Mutating a minibinder against PaaJ

The target is the phenylacetate-CoA oxygenase subunit PaaJ from Actinomycetota, or possibly one domain of it.

Target sequence: MLTRDSRRRLSLSADAFTVGEIREAVSTVTDPEIPVLSISDLGILRGVTVEDGEARVVITPTYSGCPAMSEIRSAIEAKLDELGVPGRVETRLSPAWTTDDMTPEAHRLLSKVGIAPPDNAVTCPLCGDEQSRMASFFGATACQALMVCVSCGEPFNHFKALRGALGQ

Starting minibinder: GGEMDRDADRLLKIYEEKPSKETAKEAERILLKYVDNSEFFKIFEEKLKKRGVTSPKEIHKAYNKLIEAIEKFNQ

The predicted pose of the binder on its target:
């Protein structure tokens, strides 16, 4: 039976939810610059733990100075508030985000919306050719480059590997 | 200069020096302080340009050097 006091304790404690349930809820937060991608798909969400009745959500930036990080933090906080779960969002720079942190689903979703994913080969999302030139190091966002396909001539965005953008 | 400019000067000095546990921790603090502040990184990048780090590729290498130092000294 849920009384007002019982409901308040449940609403004020992360112990009412499993770590998995909290992670699942937080994983629905998307990248405000590429909304088809969740923070889980991007590999931005590093971990969720619960200590002393409080959730701790750890995220990492894909790029230093990315303005989306404040929006993502706020969206995570809003999600925790919807659940009635007290918690904090921590941003960490280490270990550094790399393109290996993205899920295969993220690659598929990027391709579906016309953005070449951060693969070893840059594949034109329109015609499939692997020969392209970089027209601009910055594309639609700071994390993207503007490319031109050699075969079909069409411009497209390519999601750059921040740490691995230089072939690391 | 203000606080942002002083922090950018400090980060540049850390970038130019051989990394240590102390300077890596300081670089991490500065980078986290400004993690969503594009104005800070415009200021820092202008300072890099004055040191001859001018192309976008070179600028990204500079950030990678700082992040790698932070990774190396985090335990």

All structures and binding outcomes here are computed, and none has been measured.

What does Gly2Ser/Lys57Glu do to the starting binder?

Result: The candidate ranks about the same, so the starting design stays. Neither loop position 2 nor position 57 in helix 4 has a steady target contact, before or after. A backbone hydrogen bond between binder Val35 and target Cys66 disappears at no evident cost.

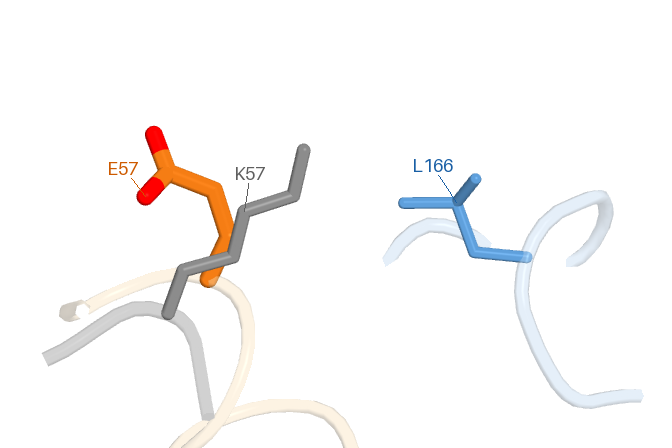
Lys57Glu beside target Leu166, with the old side chain gray, the new one orange and target residues blue. Only one of the repeated predictions is pictured each time, with dashes for its possible hydrogen bonds; only those that persist from model to model count as bonds in the text.

How does the binder respond to Glu45Val in helix 3?

Result: It is a better predicted binder and becomes the best design so far. Glutamate has no lasting contact, whereas valine rests against Phe137 and Phe138 in a target loop. A small nonpolar side chain probably suits these rings better than a charged one, which is costly to remove from water. Elsewhere, binder Asp36 gains contact with target Met69 and a hydrogen bond to the Ser70 backbone, while binder Phe41 trades target Gly65 for Tyr63.

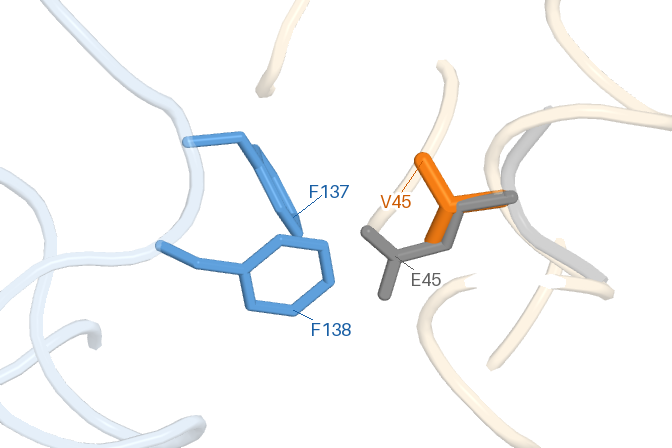
Glu45Val with target Phe137 and Phe138, the old binder laid onto the new pose.

What happens with Leu31Thr in binder helix 2?

Result: This candidate ranks worse, and Leu31 is kept. Both side chains touch target Leu93, so no lost partner explains the drop. Threonine is shorter and more polar, and may cover that leucine less well.

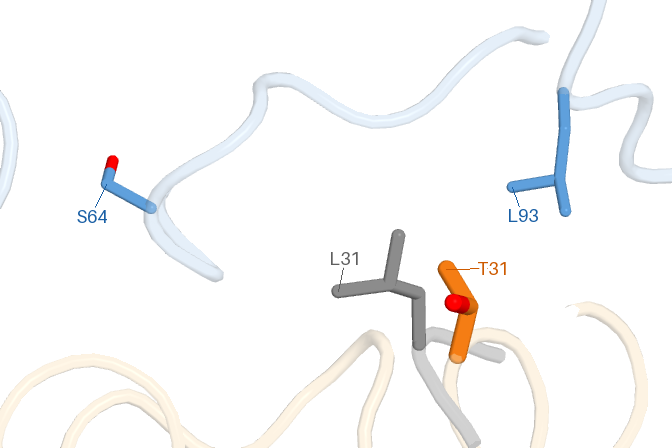
Leu31Thr near target Ser64 and Leu93.

How does Val45Glu/Glu71Ile, in binder helices 3 and 4, compare?

Result: A far poorer predicted binder emerges, and it is dropped. It cannot be placed reliably on the target, so its contacts are unknown. The mutations remove the valine lying against target Phe137 and Phe138 and the glutamate lying against target Ser94 and Pro95. Undoing Glu45Val probably hurts, but the two effects cannot be separated here.

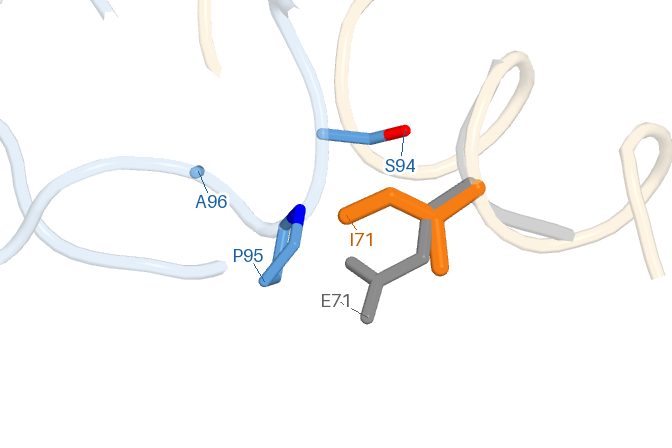
Glu71Ile with target Ser94, Pro95 and Ala96, the candidate laid onto the earlier design's pose.

What comes of Asp36Pro/Ser38Asp/Ile67Val/Glu71Arg?

Result: The candidate ranks far worse, has no dependable binding position and is set aside. In the best design so far, binder loop residue Asp36 hydrogen-bonds to the backbone of target Met69 and Ser70 and to the Ser70 side chain. Proline's side chain cannot make such bonds. However, binder Ser38 also grazes target Gly65 and Ala142, and binder Ile67 and Glu71 cover the target loop from Leu93 to Ala96, so any of the mutations could contribute.

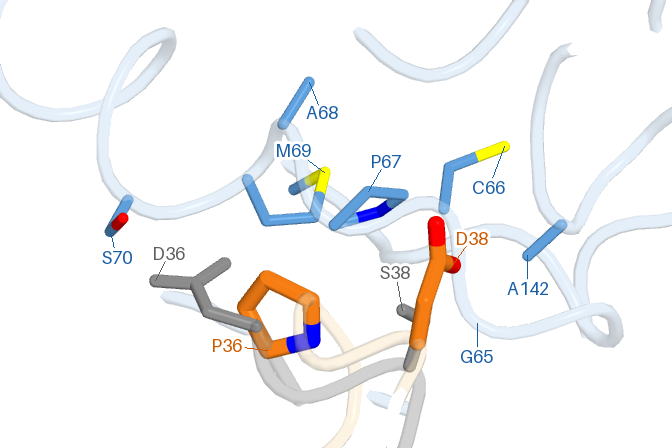
Asp36Pro/Ser38Asp with target Gly65 through Ser70 and Ala142.

What is the effect of Phe41Leu in binder helix 3?

Result: This single mutation makes a far poorer predicted binder, so Phe41 stays. Its ring sits against target Tyr63, Ser64 and Phe138, and with leucine no convincing complex is predicted. Since leucine is also hydrophobic, the site seems to need phenylalanine's size or flat aromatic face.

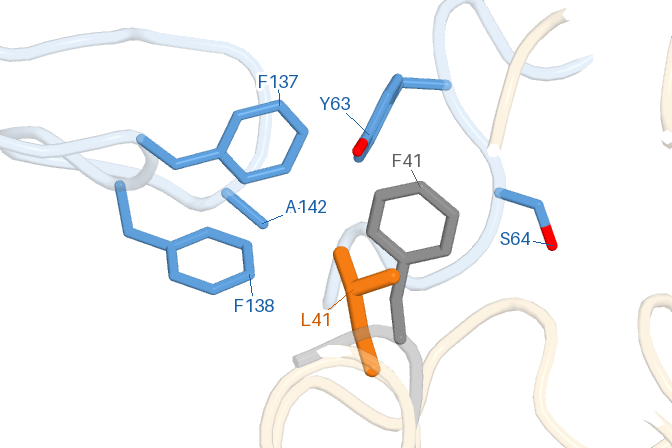
Phe41Leu among target Tyr63, Ser64, Phe137, Phe138 and Ala142.

Where does Ala62Val/Asn64Ser, in binder helix 4, rank?

Result: It ranks better, and both mutations are carried forward. Position 62 has no steady target contact either way. Asn64 hydrogen-bonds to the backbone of target Arg163, while serine only brushes target Ala96, so the local contacts do not explain the gain. Elsewhere, some contacts are lost, but binder Lys49, Pro56 and His60 newly meet target Phe137, Lys160 and Thr98, respectively. The helix may settle differently, though neither mutation can be credited alone.

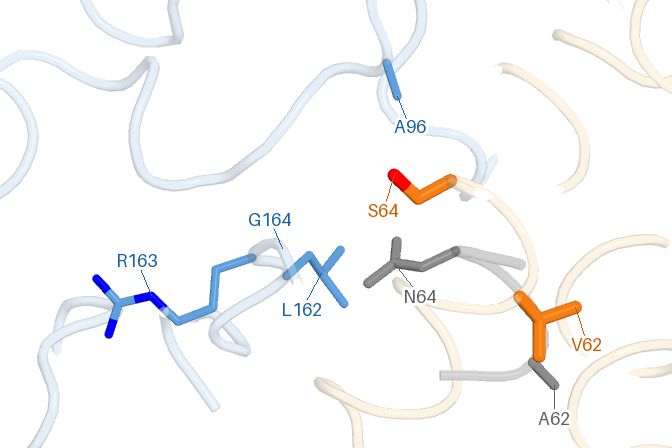
Ala62Val/Asn64Ser with target Ala96, Leu162, Arg163 and Gly164.

What does His60Trp do in binder helix 4?

Result: The candidate is a poorer predicted binder, and histidine is retained. His60 touches target Tyr63, Thr98, Leu162 and Arg163. Tryptophan keeps these partners and adds target Ala96, Trp97 and Gly164. The contacts do not explain the decline, which shows that touching more of the target need not improve a design.

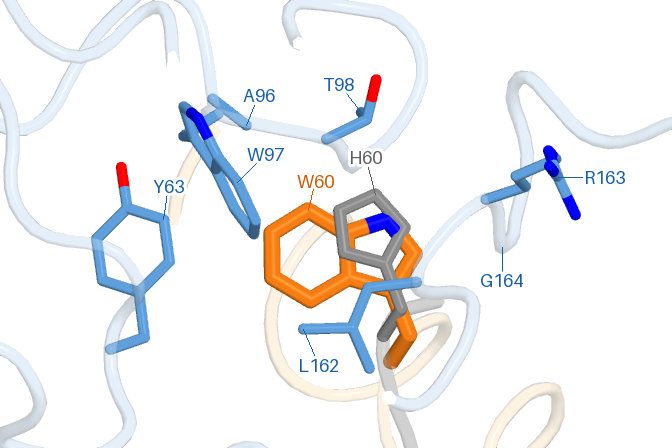
His60Trp with target Tyr63, Ala96 through Thr98, and Leu162 through Gly164.

How does the binder fare with Lys49Gln/Thr54Asp/Lys57Gln/Lys72Asn?

Result: Ranking better, it becomes the best design so far. Binder Lys57 touches target Gln168, whereas Gln57 lies against target Arg163 and hydrogen-bonds to its backbone. Binder His60 loses its Arg163 contact and gains a hydrogen bond to the backbone of target Trp97.

Position 49 loosens its contact with target Phe137, loop position 54 still only skims that ring, and position 72 remains without a steady partner. The new hydrogen bonds may help, as may a less positive binder near target Lys160 and Arg163, but the gain belongs to the whole set.

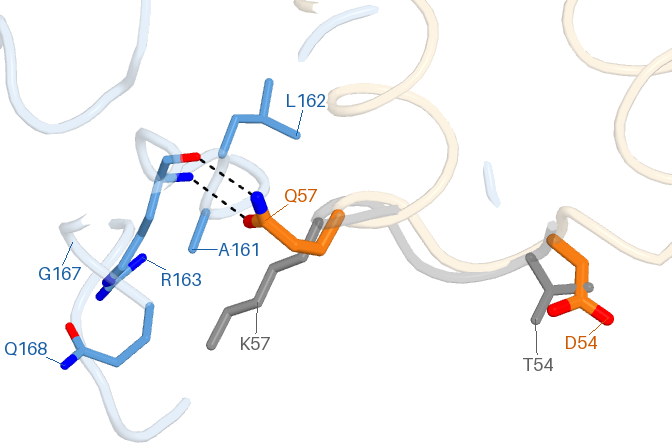
Thr54Asp/Lys57Gln with target Ala161, Leu162, Arg163, Gly167 and Gln168.

What follows from Glu71Ile on its own?

Result: The candidate ranks far worse and is discarded. Binder Glu71 touches target Ser94 and hydrogen-bonds to it, and isoleucine keeps only the touch. Also lost are binder His60's bond to target Trp97 and binder Tyr63's contact with target Ala96. The serine hydroxyl appears to favor a polar partner, which may help position helix 4.

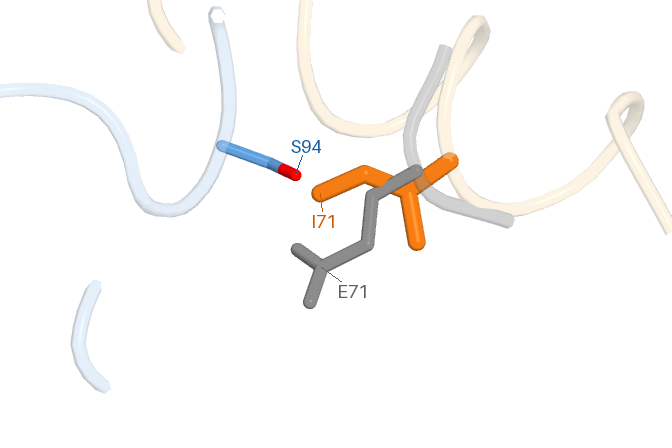
Glu71Ile beside target Ser94.

How does His60Asn/Tyr63Phe/Ser64Glu/Ile67Tyr, all in binder helix 4, turn out?

Result: It is a far poorer predicted binder, and none of the mutations is kept. The binder shifts on the target. Its Asn60 makes only glancing contacts and lacks histidine's bond to target Trp97, and its position 63 moves from target Tyr63 and Ala96 to target Ser64. Binder Tyr67 reaches target Leu162 but gives up Ser94 and Pro95. Binder Glu64 does gain a hydrogen bond to the backbone of target Arg163, but this apparently cannot offset the wider rearrangement. No single cause is isolated.

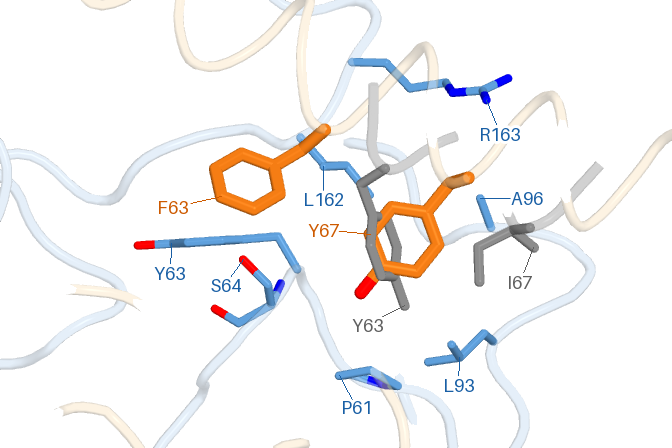
Tyr63Phe/Ile67Tyr with target Pro61, Tyr63, Ser64, Leu93, Ala96, Leu162 and Arg163.

What does His60Trp do now that the binder carries Gln57 and its accompanying mutations?

Result: The ranking is essentially unchanged, and His60 stays. Tryptophan preserves the hydrogen bond to the target Trp97 backbone and the contacts with Thr98 and Leu162, exchanging target Tyr63 for Gly164. That bond is absent from the earlier tryptophan candidate, which may explain why the mutation is tolerated here. The larger ring brings no advantage in either setting.

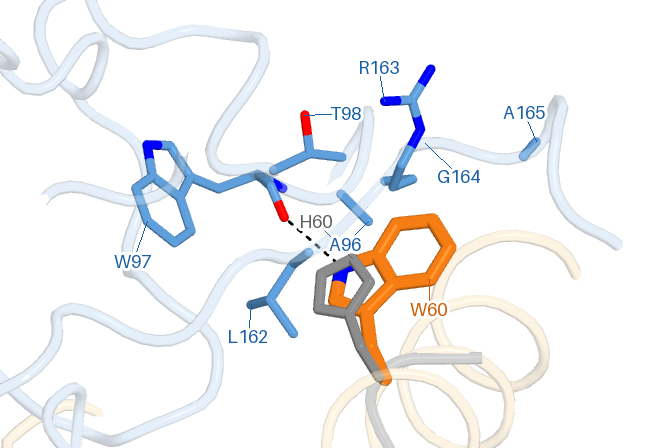
His60Trp with target Ala96 through Thr98 and Leu162 through Ala165.

Where does Phe41Leu/Gln49Met/Gln57Arg/Ile70Met leave the binder?

Result: It ranks far worse, with no trustworthy placement on the target, and is not kept. It loses the Phe41 ring that meets target Tyr63, Ser64, Phe138 and Ala142, and the glutamine bonded to target Arg163. Binder Gln49 and Ile70 make only faint contacts beforehand. Phe41Leu is the likeliest cause, given its effect alone, though the others may add to it.

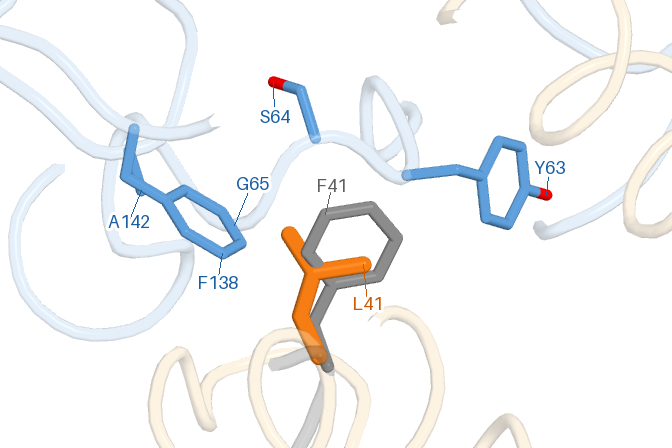
Phe41Leu with target Tyr63, Ser64, Gly65, Phe138 and Ala142.

What is the outcome of Glu28Gln/Val35Ile/Asp36His/Lys42Asn?

Result: The candidate is a far poorer predicted binder and is dropped. Its position is too uncertain to assign contacts. Beforehand, binder Glu28 grazes target Leu93, Val35 fits against target Pro61 and Met69, Asp36 bonds to target Met69 and Ser70, and Lys42 lies along target Phe138. Histidine may be unable to reproduce aspartate's hydrogen bonds, but that mutation is not tested alone.

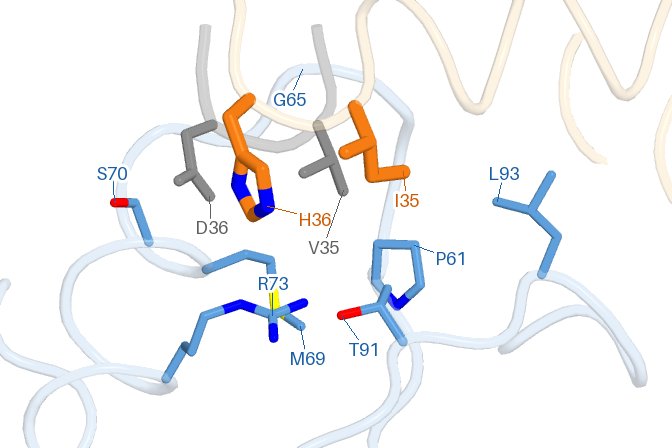
Val35Ile/Asp36His with target residues including Pro61, Gly65, Met69 and Ser70.

How does Gly2Ser perform by itself?

Result: It ranks about level with the best design so far and is not adopted. Neither residue at this binder loop position makes steady contact with the target, which fits the lack of effect.

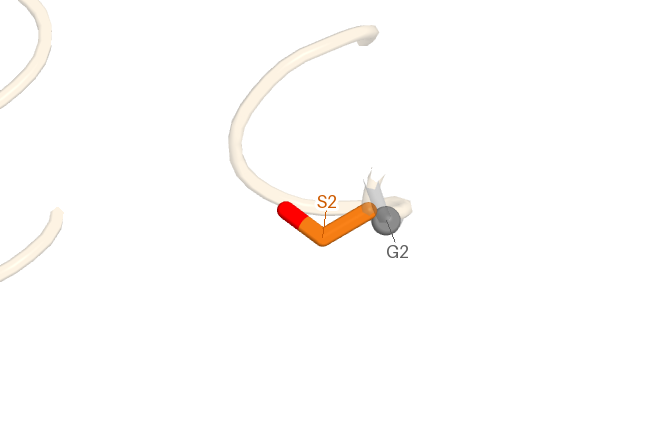
Gly2Ser, with no target residue near enough to draw.

The best design overall carries Glu45Val/Lys49Gln/Thr54Asp/Lys57Gln/Ala62Val/Asn64Ser/Lys72Asn. It ranks far better than the starting design, and its interface is predicted with confidence.

Final sequence: GGEMDRDADRLLKIYEEKPSKETAKEAERILLKYVDNSEFFKIFVEKLQKRGVDSPQEIHKVYSKLIEAIENFNQ

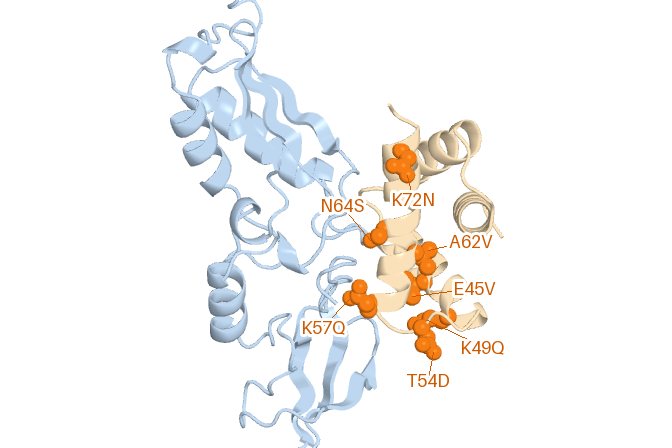
The final complex, with the target pale blue, the binder pale orange and side chains that differ from the start as orange spheres.

Against this target, the predictions favor a nonpolar face on binder helix 3: aromatic Phe41 against target Tyr63 and Phe138, and a small hydrophobic residue such as Val45 against target Phe137 and Phe138. Leucine is preferred to threonine at binder position 31, beside target Leu93. Binder Leu32 and Ile67 also cover that leucine, though neither is tested alone.

Around these contacts, the predictions favor hydrogen-bonding side chains. The clearest case is binder Glu71 with target Ser94. Less directly supported are binder Asp36 with target Met69 and Ser70, binder His60 with the target Trp97 backbone, and binder Gln57 with the target Arg163 backbone. The mutations at positions 62 and 64, and those at 49, 54, 57 and 72, are supported only as sets.

The predictions argue against leucine at binder position 41, glutamate at 45, isoleucine at 71 and, more tentatively, replacing Asp36. Tryptophan at 60 is neutral at best, and serine at 2 offers no predicted gain.